Tuning an antibody against a HicB family antitoxin

The surface this antibody covers has two parts: a stretch of beta sheet, and a helix with exposed hydrophobic side chains that runs into an acidic loop. It belongs to a type II toxin-antitoxin system HicB family antitoxin from an Actinomycetes bacterium. The structures here are computed, and every effect on binding comes from calculation rather than experiment.

The target sequence: MKEVFTAQALRDGKWWVVSIEGTGKTQGKTLREAKEMAVDMISLFHELDATDFEVELIPVLPIKLDKEVKAARAAIVDLELRQIRVAKKSRKAAQDLVQAAGLTGKDAAEVLGISAQRVSQLLRADG

The starting antibody Fv: VH: QVQLVESGGGLVQPGGSLRLSCAASGLTISKYPSNWVRQAPGKGLEWVSVIAYKDRTNYADSVKGRFTISRHNSKNTLYLEMNSLRPEDTAVYYCARYDSKYPPGFDVWGQGTTVTVSS VL: DIQLTQSPSSLSASVGDRVTITCQASQDIHIDVNWYQQKPGKAPKLLIYDTSKLHTGVPSRFSASGSGTDFTFTISSLQPEDIATYYCQHQNLKNPLVWTFGGGTKVEIK

Structure prediction before any mutation:
């Protein structure tokens, strides 16, 4: 299990100023560069190879913006989960309509309110 | 108990060379960024050079190309090879450990060794 | 690169006086500074780290604060043993293997 270091990135003009708990400060132009600089600094001052630890870089945002970002991220995750659930329900309904009730793919599509091509995709089975 | 002791200073003519040593006891030189910091007579502190993990080094612009930092880990000793010496290199040279953990800073210093570059 | 300018370069004060030293960074960035004491003929000694935190064993009469470009070091009641030159210092943000010291402030007793 790799050791994890926490670093906070504060926007200061065009730079991200990175504060690494127990190590010091550095900077980068982007969050990617800031993380790279944090990895390098930890390696130098804790005597670790870059492959032996991970850095959790946390951007510091104003409270209102932070809440907005967290809400947006939660909504993105919720959408992903809902998409999985819809795909499951659609596949089961298409299977029941065609395989159990004996409808054609065209009639199953009409009943489900989707394209016949989409019904064919949902019913695509091994051999 | 923790100690850094510098040696190798002396009087040298411009263009000459010296090698400074810093022997460590009570600490392991290879576990910390190890530094040379100098102080010209009547002047302030000037960072000179560092050697850190995997022998990564850096130098102040004023000494780049003329000074070489190194260490011998089994002897627990830090070195500074000084070539092409100039009168402005006249200073007391300290070795110093930088500790990045709490408290971060130059927390252990030697007593210094004096280098005088003069005709 | 950030330069550190200390003020004043020297001062004289009486025992018991409050002494204040400033260190000004050349740019307004989120840096921390350390403070060192160097007594005559001796190596420097770390007093204050991370702008305001006392190193172990440092008397409580020493304090420091600051942010942005302006950093202050204070001795609340000057003692004879506090005769020294005081330096601020920071670690370069672009290259963590580069350090810069301020020019120093010499403190003497009247």
């Amino acid at each position: 299990m790799k050791e994890v270091f926490t670093a906070q990135a504060l926007r200061d003009g065009k730079w991200w100023v990175v504060s690494i708990e127990g190590t010091g400060k550095t900077q980068g132009k982007t969050l990617r560069e800031a993380k790279e600089m944090a990895v390098d600094m930890i390696s130098l001052f804790h005597e670790l190879d870059a492959t032996d630890f991970e850095v959790e870089l946390i951007p510091v945002l104003p409270i209102k913006l932070d809440k907005e970002v967290k809400a947006a991220r939660a909504a993105i995750v919720d959408l992903e989960l809902r998409q999985i659930r819809v795909a499951k329900k659609s596949r089961k309904a298409a299977q029941d309509l065609v395989q159990a009730a004996g409808l054609t793919g065209k009639d199953a599509a009409e009943v489900l309110g989707i394209s016949a091509q989409r019904v064919s995709q949902l019913l695509r089975a091994d051999g | 108990q923790v100690q850094l002791v510098e040696s190798g200073g002396g009087l040298v003519q411009p263009g000459g060379s010296l090698r400074l040593s810093c022997a460590a006891s009570g600490l392991t030189i290879s576990k910390y960024p190890s530094n040379w910091v100098r102080q010209a007579p009547g002047k302030g502190l000037e960072w000179v050079s560092v050697i850190a993990y995997k022998d990564r080094t850096n130098y102040a612009d004023s000494v780049k190309g003329r000074f070489t930092i190194s260490r011998h880990n089994s002897k627990n000793t830090l070195y500074l090879e000084m070539n092409s010496l100039r009168p402005e290199d006249t200073a007391v040279y300290y070795c110093a450990r930088y500790d990045s953990k709490y408290p971060p800073g130059f927390d252990v210093w030697g007593q210094g060794t004096t280098v005088t570059v003069s005709s | 690169d950030i330069q550190l300018t200390q003020s004043p370069s020297s001062l004289s004060a009486s025992v018991g006086d409050r002494v204040t030293i400033t260190c000004q960074a050349s740019q307004d960035i989120h840096i921390d500074v350390n403070w060192y004491q160097q007594k005559p003929g001796k190596a420097p000694k770390l007093l204050i780290y991370d702008t305001s935190k006392l190193h172990t064993g440092v008397p409580s009469r020493f304090s420091a604060s600051g942010s942005g470009t302006d950093f202050t070091f204070t001795i609340s009641s000057l003692q004879p043993e506090d005769i020294a030159t005081y330096y601020c210092q920071h670690q370069n943000l672009k290259n963590p293997l580069v350090w810069t010291f301020g020019g120093g402030t010499k403190v003497e007793i009247k």

Antibody residues are marked HC for heavy chain or LC for light chain and numbered sequentially along each chain. Unmarked residues belong to the target. At the start, the light chain lies across the sheet around K25, T26 and Q27, the heavy chain reaches E47 and D49 in the loop, and both chains meet at L44 and F45 on the helix. Each mutant is built on the working design, the best so far, and compared with it.

Q: What does LC H30Q do? This CDR-L1 histidine rests against L10, and its backbone hydrogen-bonds to K25.

A: The swap is predicted to boost binding, and the mutant becomes the working design. The glutamine gives up those contacts, and its backbone bonds to D12 instead. Since that bond comes from the main chain, the benefit may lie in how the loop settles against the sheet.

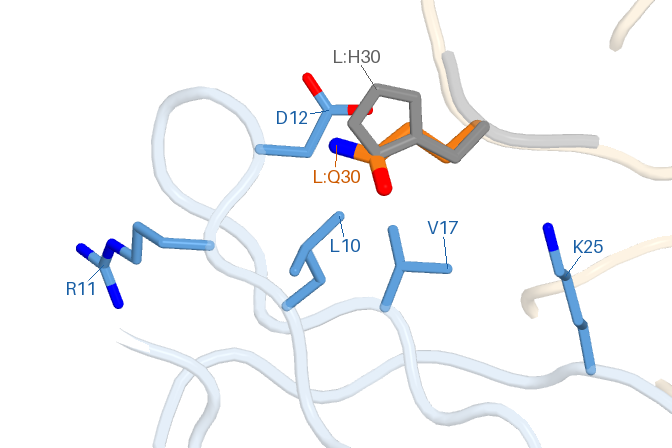
LC H30Q beside target L10, R11, D12, V17 and K25, with the old side chain in gray, the new one in orange and target residues in blue. In every panel, a dashed line is a polar contact in that particular model; a bond that most other predictions lack is treated as absent in the text.

Q: Next door, LC I29 only grazes D12. What happens with LC I29R?

A: This mutant is predicted to bind better, so the swap is carried forward. The arginine forms a salt bridge with D12, lies against W15 and hydrogen-bonds to Q27. A long, positive side chain seems well suited to a site with an acid beside an aromatic ring. Nearby, LC Q30 trades its bond to D12 for one to the R11 backbone, while LC D32 stops packing against K25 and LC K94 leaves W15.

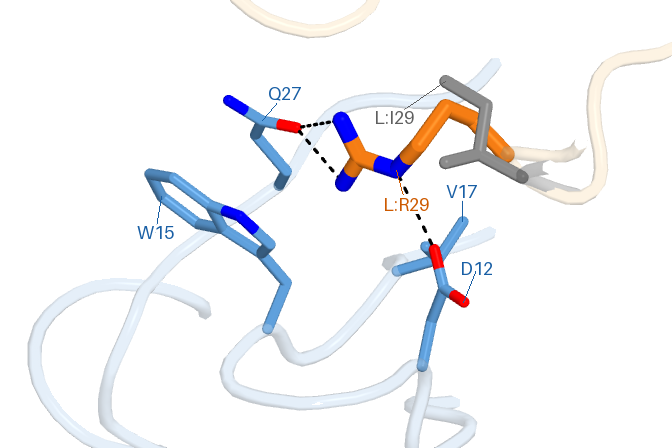
LC I29R with target D12, W15, V17 and Q27.

Q: HC Y53, in CDR-H2, nestles against L44, E47 and L48 and hydrogen-bonds to D49. How does HC Y53F compare?

A: Predicted binding is about the same, and the working design keeps its tyrosine. Phenylalanine preserves the packing but has no hydroxyl to offer D49, which suggests that this hydrogen bond adds little.

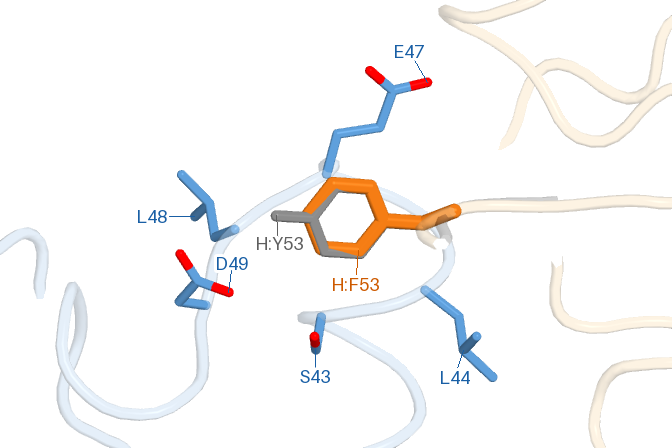
HC Y53F with target S43, L44, E47, L48 and D49.

Q: What about HC Y53Q together with HC K101A? The tyrosine sits where the helix meets the loop, and the CDR-H3 lysine leans on H46.

A: The pair is predicted to diminish binding sharply and is dropped. The model cannot place this antibody reliably, so there are no new contacts to read. Losing the ring, the lysine's packing or both could be responsible.

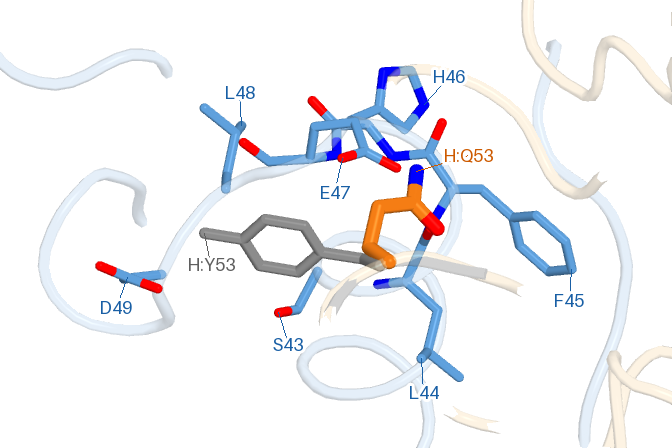
HC Y53Q laid onto the working design's pose, near target L44, E47, L48 and D49.

Q: How does HC Y53E fare alongside LC R29E? These replace the ring against L44, E47 and L48 and the arginine that engages D12, W15 and Q27.

A: The mutant is predicted to bind far worse and is set aside, again without a trustworthy bound structure. Each glutamate would face acidic target residues, so repulsion is a plausible cause, on top of the lost packing. The two effects cannot be separated.

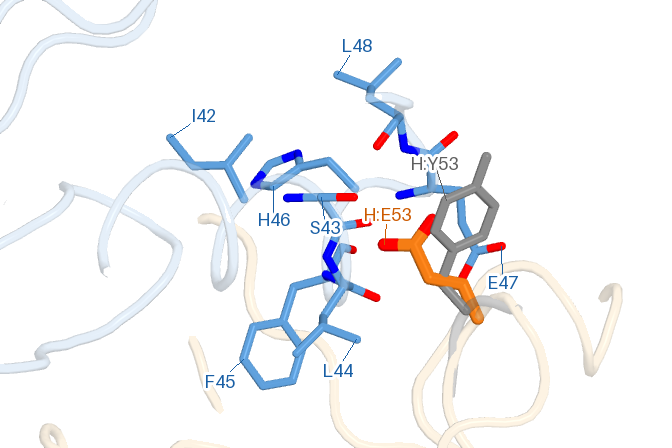
HC Y53E overlaid on the working design's pose, near target L44, F45, E47 and L48.

Q: HC S30, in CDR-H1, just brushes E47. What comes of HC S30R?

A: Binding is predicted to stay essentially level, and the serine remains. The arginine does form a salt bridge with E47. At the edge of an interface, such a pairing may barely repay the cost of shedding water and pinning down a flexible side chain.

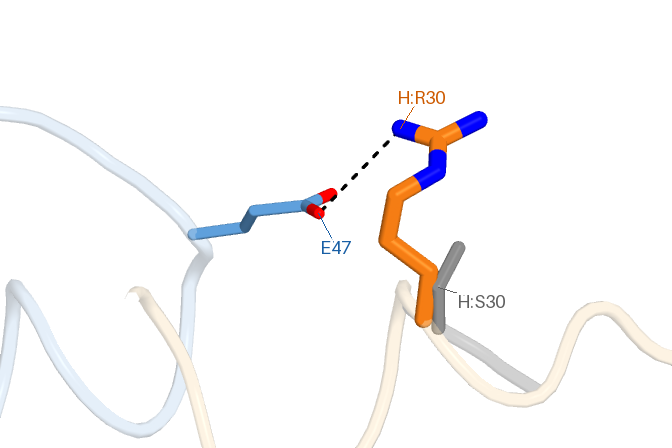
HC S30R with target E47.

Q: What if HC N58S is combined with LC Q30L? The asparagine has no consistent target contact. In the working design, the glutamine touches V17, bonds to the R11 backbone and uses its own backbone to bond to K25.

A: Together they are predicted to boost binding, and both join the working design. The leucine settles against L10, D12 and V17, with a backbone hydrogen bond to D12. LC R29 now also packs against D12, and LC L93 reaches V17. The serine makes no lasting contact, so a better hydrophobic fit on the sheet is the likelier explanation, though neither swap is tested alone.

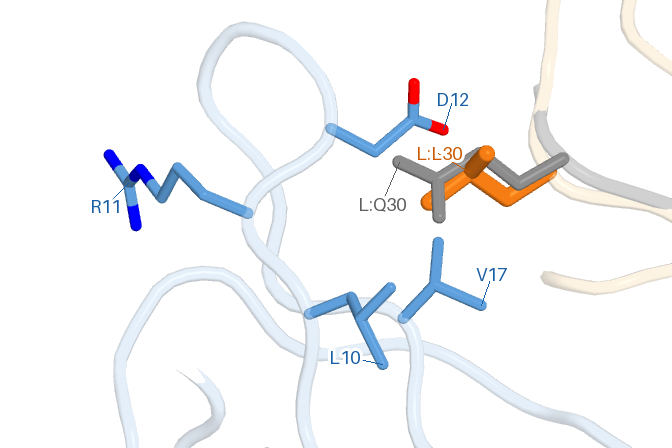
LC Q30L with target L10, R11, D12 and V17.

Q: HC Y98, in CDR-H3, is one of the side chains surrounding F45. What is the effect of HC Y98R?

A: Little change in binding is predicted, and the tyrosine stays. The arginine hydrogen-bonds to the G22 backbone instead of touching F45, and HC S100 and LC W99 also lose their packing against F45. The new bond may roughly offset those losses.

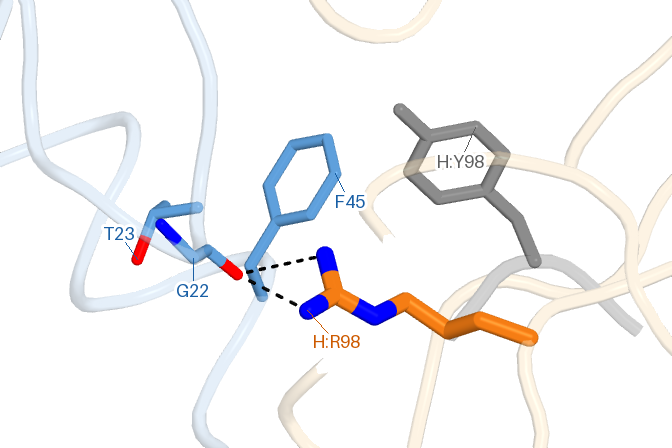
HC Y98R with target G22, T23 and F45.

Q: How do LC L30Q and LC L97E behave together? The first leucine covers L10, D12 and V17, and the second, in CDR-L3, lies against L44 and F45.

A: This mutant is predicted to bind worse and is not kept. The glutamine holds on to L10 and bonds to R11 and K25, but leaves D12 and V17. The glutamate still touches L44 and F45, putting a charge against hydrophobic surface. HC Y98 slips off F45, while LC Q91 picks up G24. Either swap could contribute, as each puts a polar group where a leucine sat.

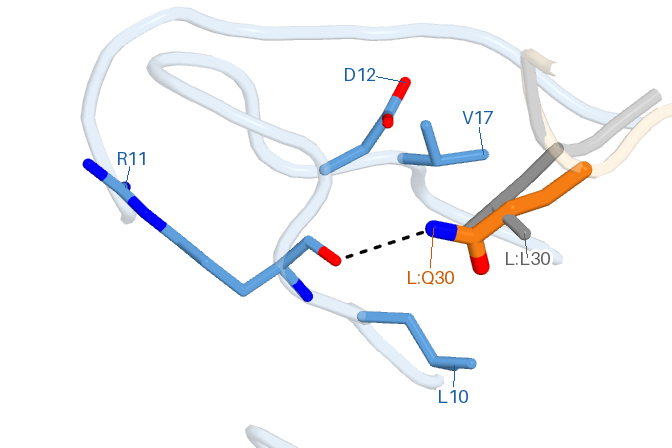
LC L30Q with target L10, R11, D12 and V17.

Q: What follows from LC L93H with LC L97V? LC L93 spans V17, K25, T26 and Q27, with a hydrogen bond from its backbone to T26 and a backbone-to-backbone bond with Q27. LC L97 contacts L44 and F45.

A: The combination is predicted to diminish binding greatly, so both leucines stay. The histidine bonds to T26 and Q27, but packs only against Q27 and loses the backbone pairing. The valine keeps L44 and F45. LC I31 moves onto the strand, while packing is lost between LC R29 and D12, LC L30 and L10, and HC K101 and H46. A disturbed fit along the sheet looks likely, though the valine may share the blame.

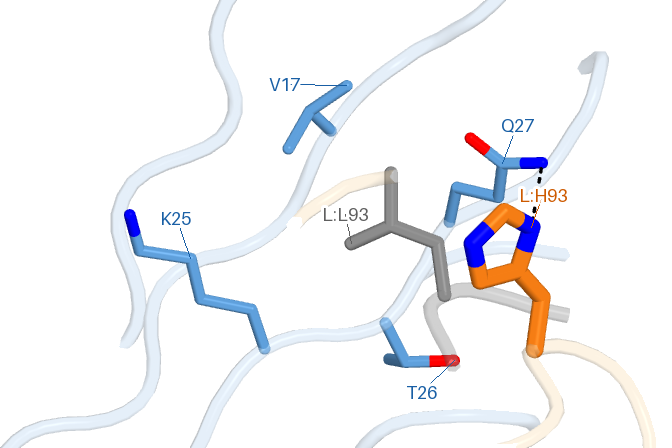
LC L93H with target V17, K25, T26 and Q27.

Q: And LC L93F alone, replacing the leucine that covers V17 and the strand from K25 to Q27?

A: It is predicted to bind much worse and is discarded. Phenylalanine touches the same residues and keeps the bond to T26, but the backbone pairing with Q27 disappears and LC R29 stops packing against D12. The bulkier ring probably prevents the loop from lying snugly along the strand.

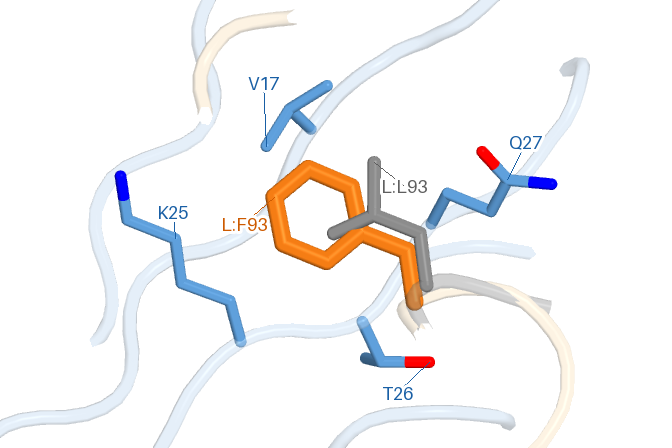
LC L93F with target V17, K25, T26 and Q27.

Q: Returning to the tyrosine against F45, what does HC Y98E do?

A: The swap is predicted to diminish binding severely and is left behind. No dependable pose emerges. Since arginine is tolerated here, losing the ring is unlikely to be the whole story. Glutamate is shorter, cannot donate a hydrogen bond to the G22 backbone, and may bury a negative charge beside F45.

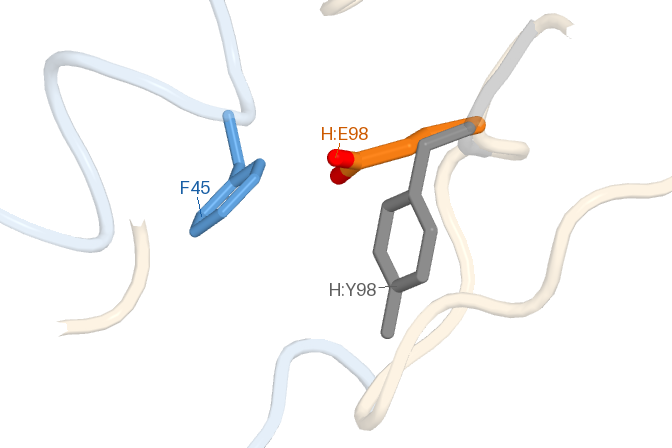
HC Y98E placed on the working design's pose, beside target F45.

Q: What about LC L93I, which puts an isomer in place of the leucine against V17, K25, T26 and Q27?

A: The mutant is predicted to bind worse, by less than the phenylalanine version, and leucine stays. Isoleucine keeps the packing and the T26 bond, yet it too loses the backbone pairing with Q27. LC R29 no longer packs against D12 or W15, and LC L30 loses its bond to D12. Branching close to the backbone may be the trouble, suggesting that shape matters here as well as size.

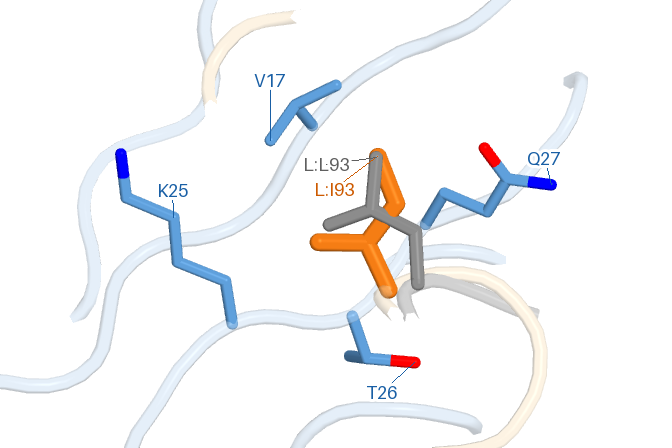
LC L93I with target V17, K25, T26 and Q27.

Q: What happens when HC Y98R and LC L93F are combined, replacing the tyrosine on F45 and the leucine along the strand?

A: The pair is predicted to bind far worse, leaving the working design unchanged. The arginine again finds the G22 backbone. The phenylalanine touches K25, T26 and Q27 but loses V17 and the backbone hydrogen bonds. HC S100 comes off F45, and HC K101 off H46. Given the single mutants, LC L93F is probably the main cause.

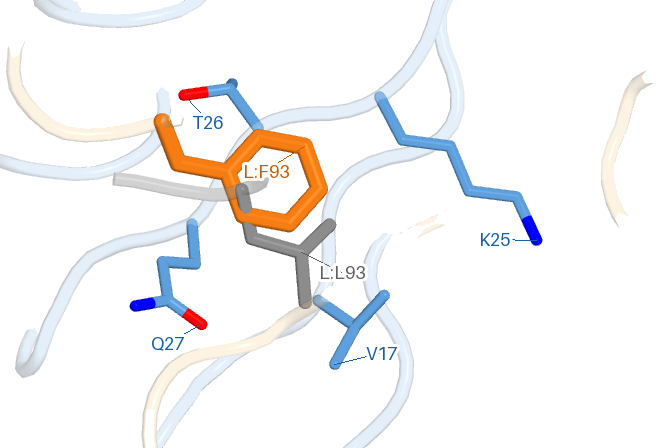
LC L93F, in the mutant that also carries HC Y98R, with target V17, K25, T26 and Q27.

Q: LC R29 pairs with D12, rests on W15 and bonds to Q27. How does LC R29S compare?

A: Serine is predicted to diminish binding, so the arginine is retained. The short side chain scarcely reaches D12, and LC L30 loses its backbone bond there. LC K94 returns to W15, apparently without making up the difference. Like the earlier change from isoleucine, this suggests that reach and positive charge both count here.

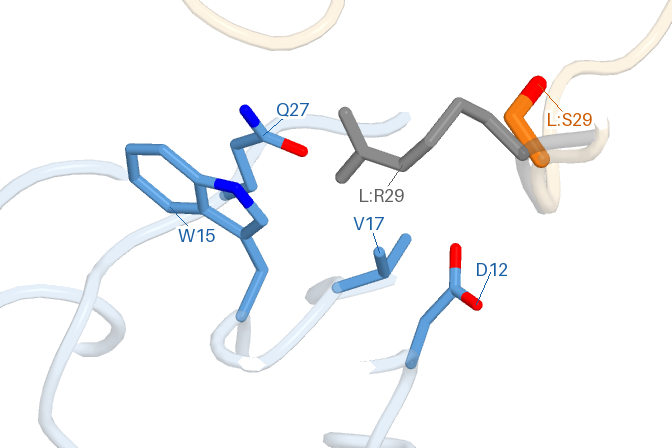
LC R29S with target D12, W15, V17 and Q27.

The best design overall carries LC I29R, LC H30L (by way of glutamine) and HC N58S. It is predicted to bind far better than the starting antibody, and its interface is modelled with confidence.

Its sequence: VH: QVQLVESGGGLVQPGGSLRLSCAASGLTISKYPSNWVRQAPGKGLEWVSVIAYKDRTSYADSVKGRFTISRHNSKNTLYLEMNSLRPEDTAVYYCARYDSKYPPGFDVWGQGTTVTVSS VL: DIQLTQSPSSLSASVGDRVTITCQASQDRLIDVNWYQQKPGKAPKLLIYDTSKLHTGVPSRFSASGSGTDFTFTISSLQPEDIATYYCQHQNLKNPLVWTFGGGTKVEIK

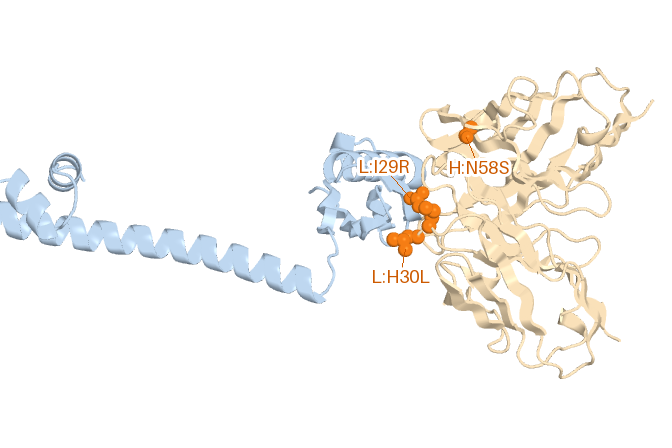
The whole final complex, with the target in pale blue, the antibody in pale orange and the side chains that differ from the start as orange spheres.

So what does this target want? On the sheet, the predictions favor arginine at LC 29 to engage D12, W15 and Q27, and probably leucine at LC 30 to cover L10 and V17. LC D32 supplies a salt bridge to K25. At LC 93 they favor leucine specifically, the only residue tried there that keeps the backbone pairing with Q27.

On the helix, the favored design surrounds F45 with HC P33, HC Y98, HC S100, LC P96, LC L97 and LC W99, although arginine is tolerated at HC 98. Either tyrosine or phenylalanine serves at HC 53, against L44 and L48, while HC K54 and HC R56 offer positive charges to D49 and D40. An extra salt bridge to E47 brings no predicted gain.

The predictions argue against a short side chain at LC 29, a bulkier or beta-branched one at LC 93, and glutamate at HC 98. With less certainty, because those swaps come in pairs, they also discourage trading the HC 53 ring for a polar side chain and placing acids at LC 29 or LC 97.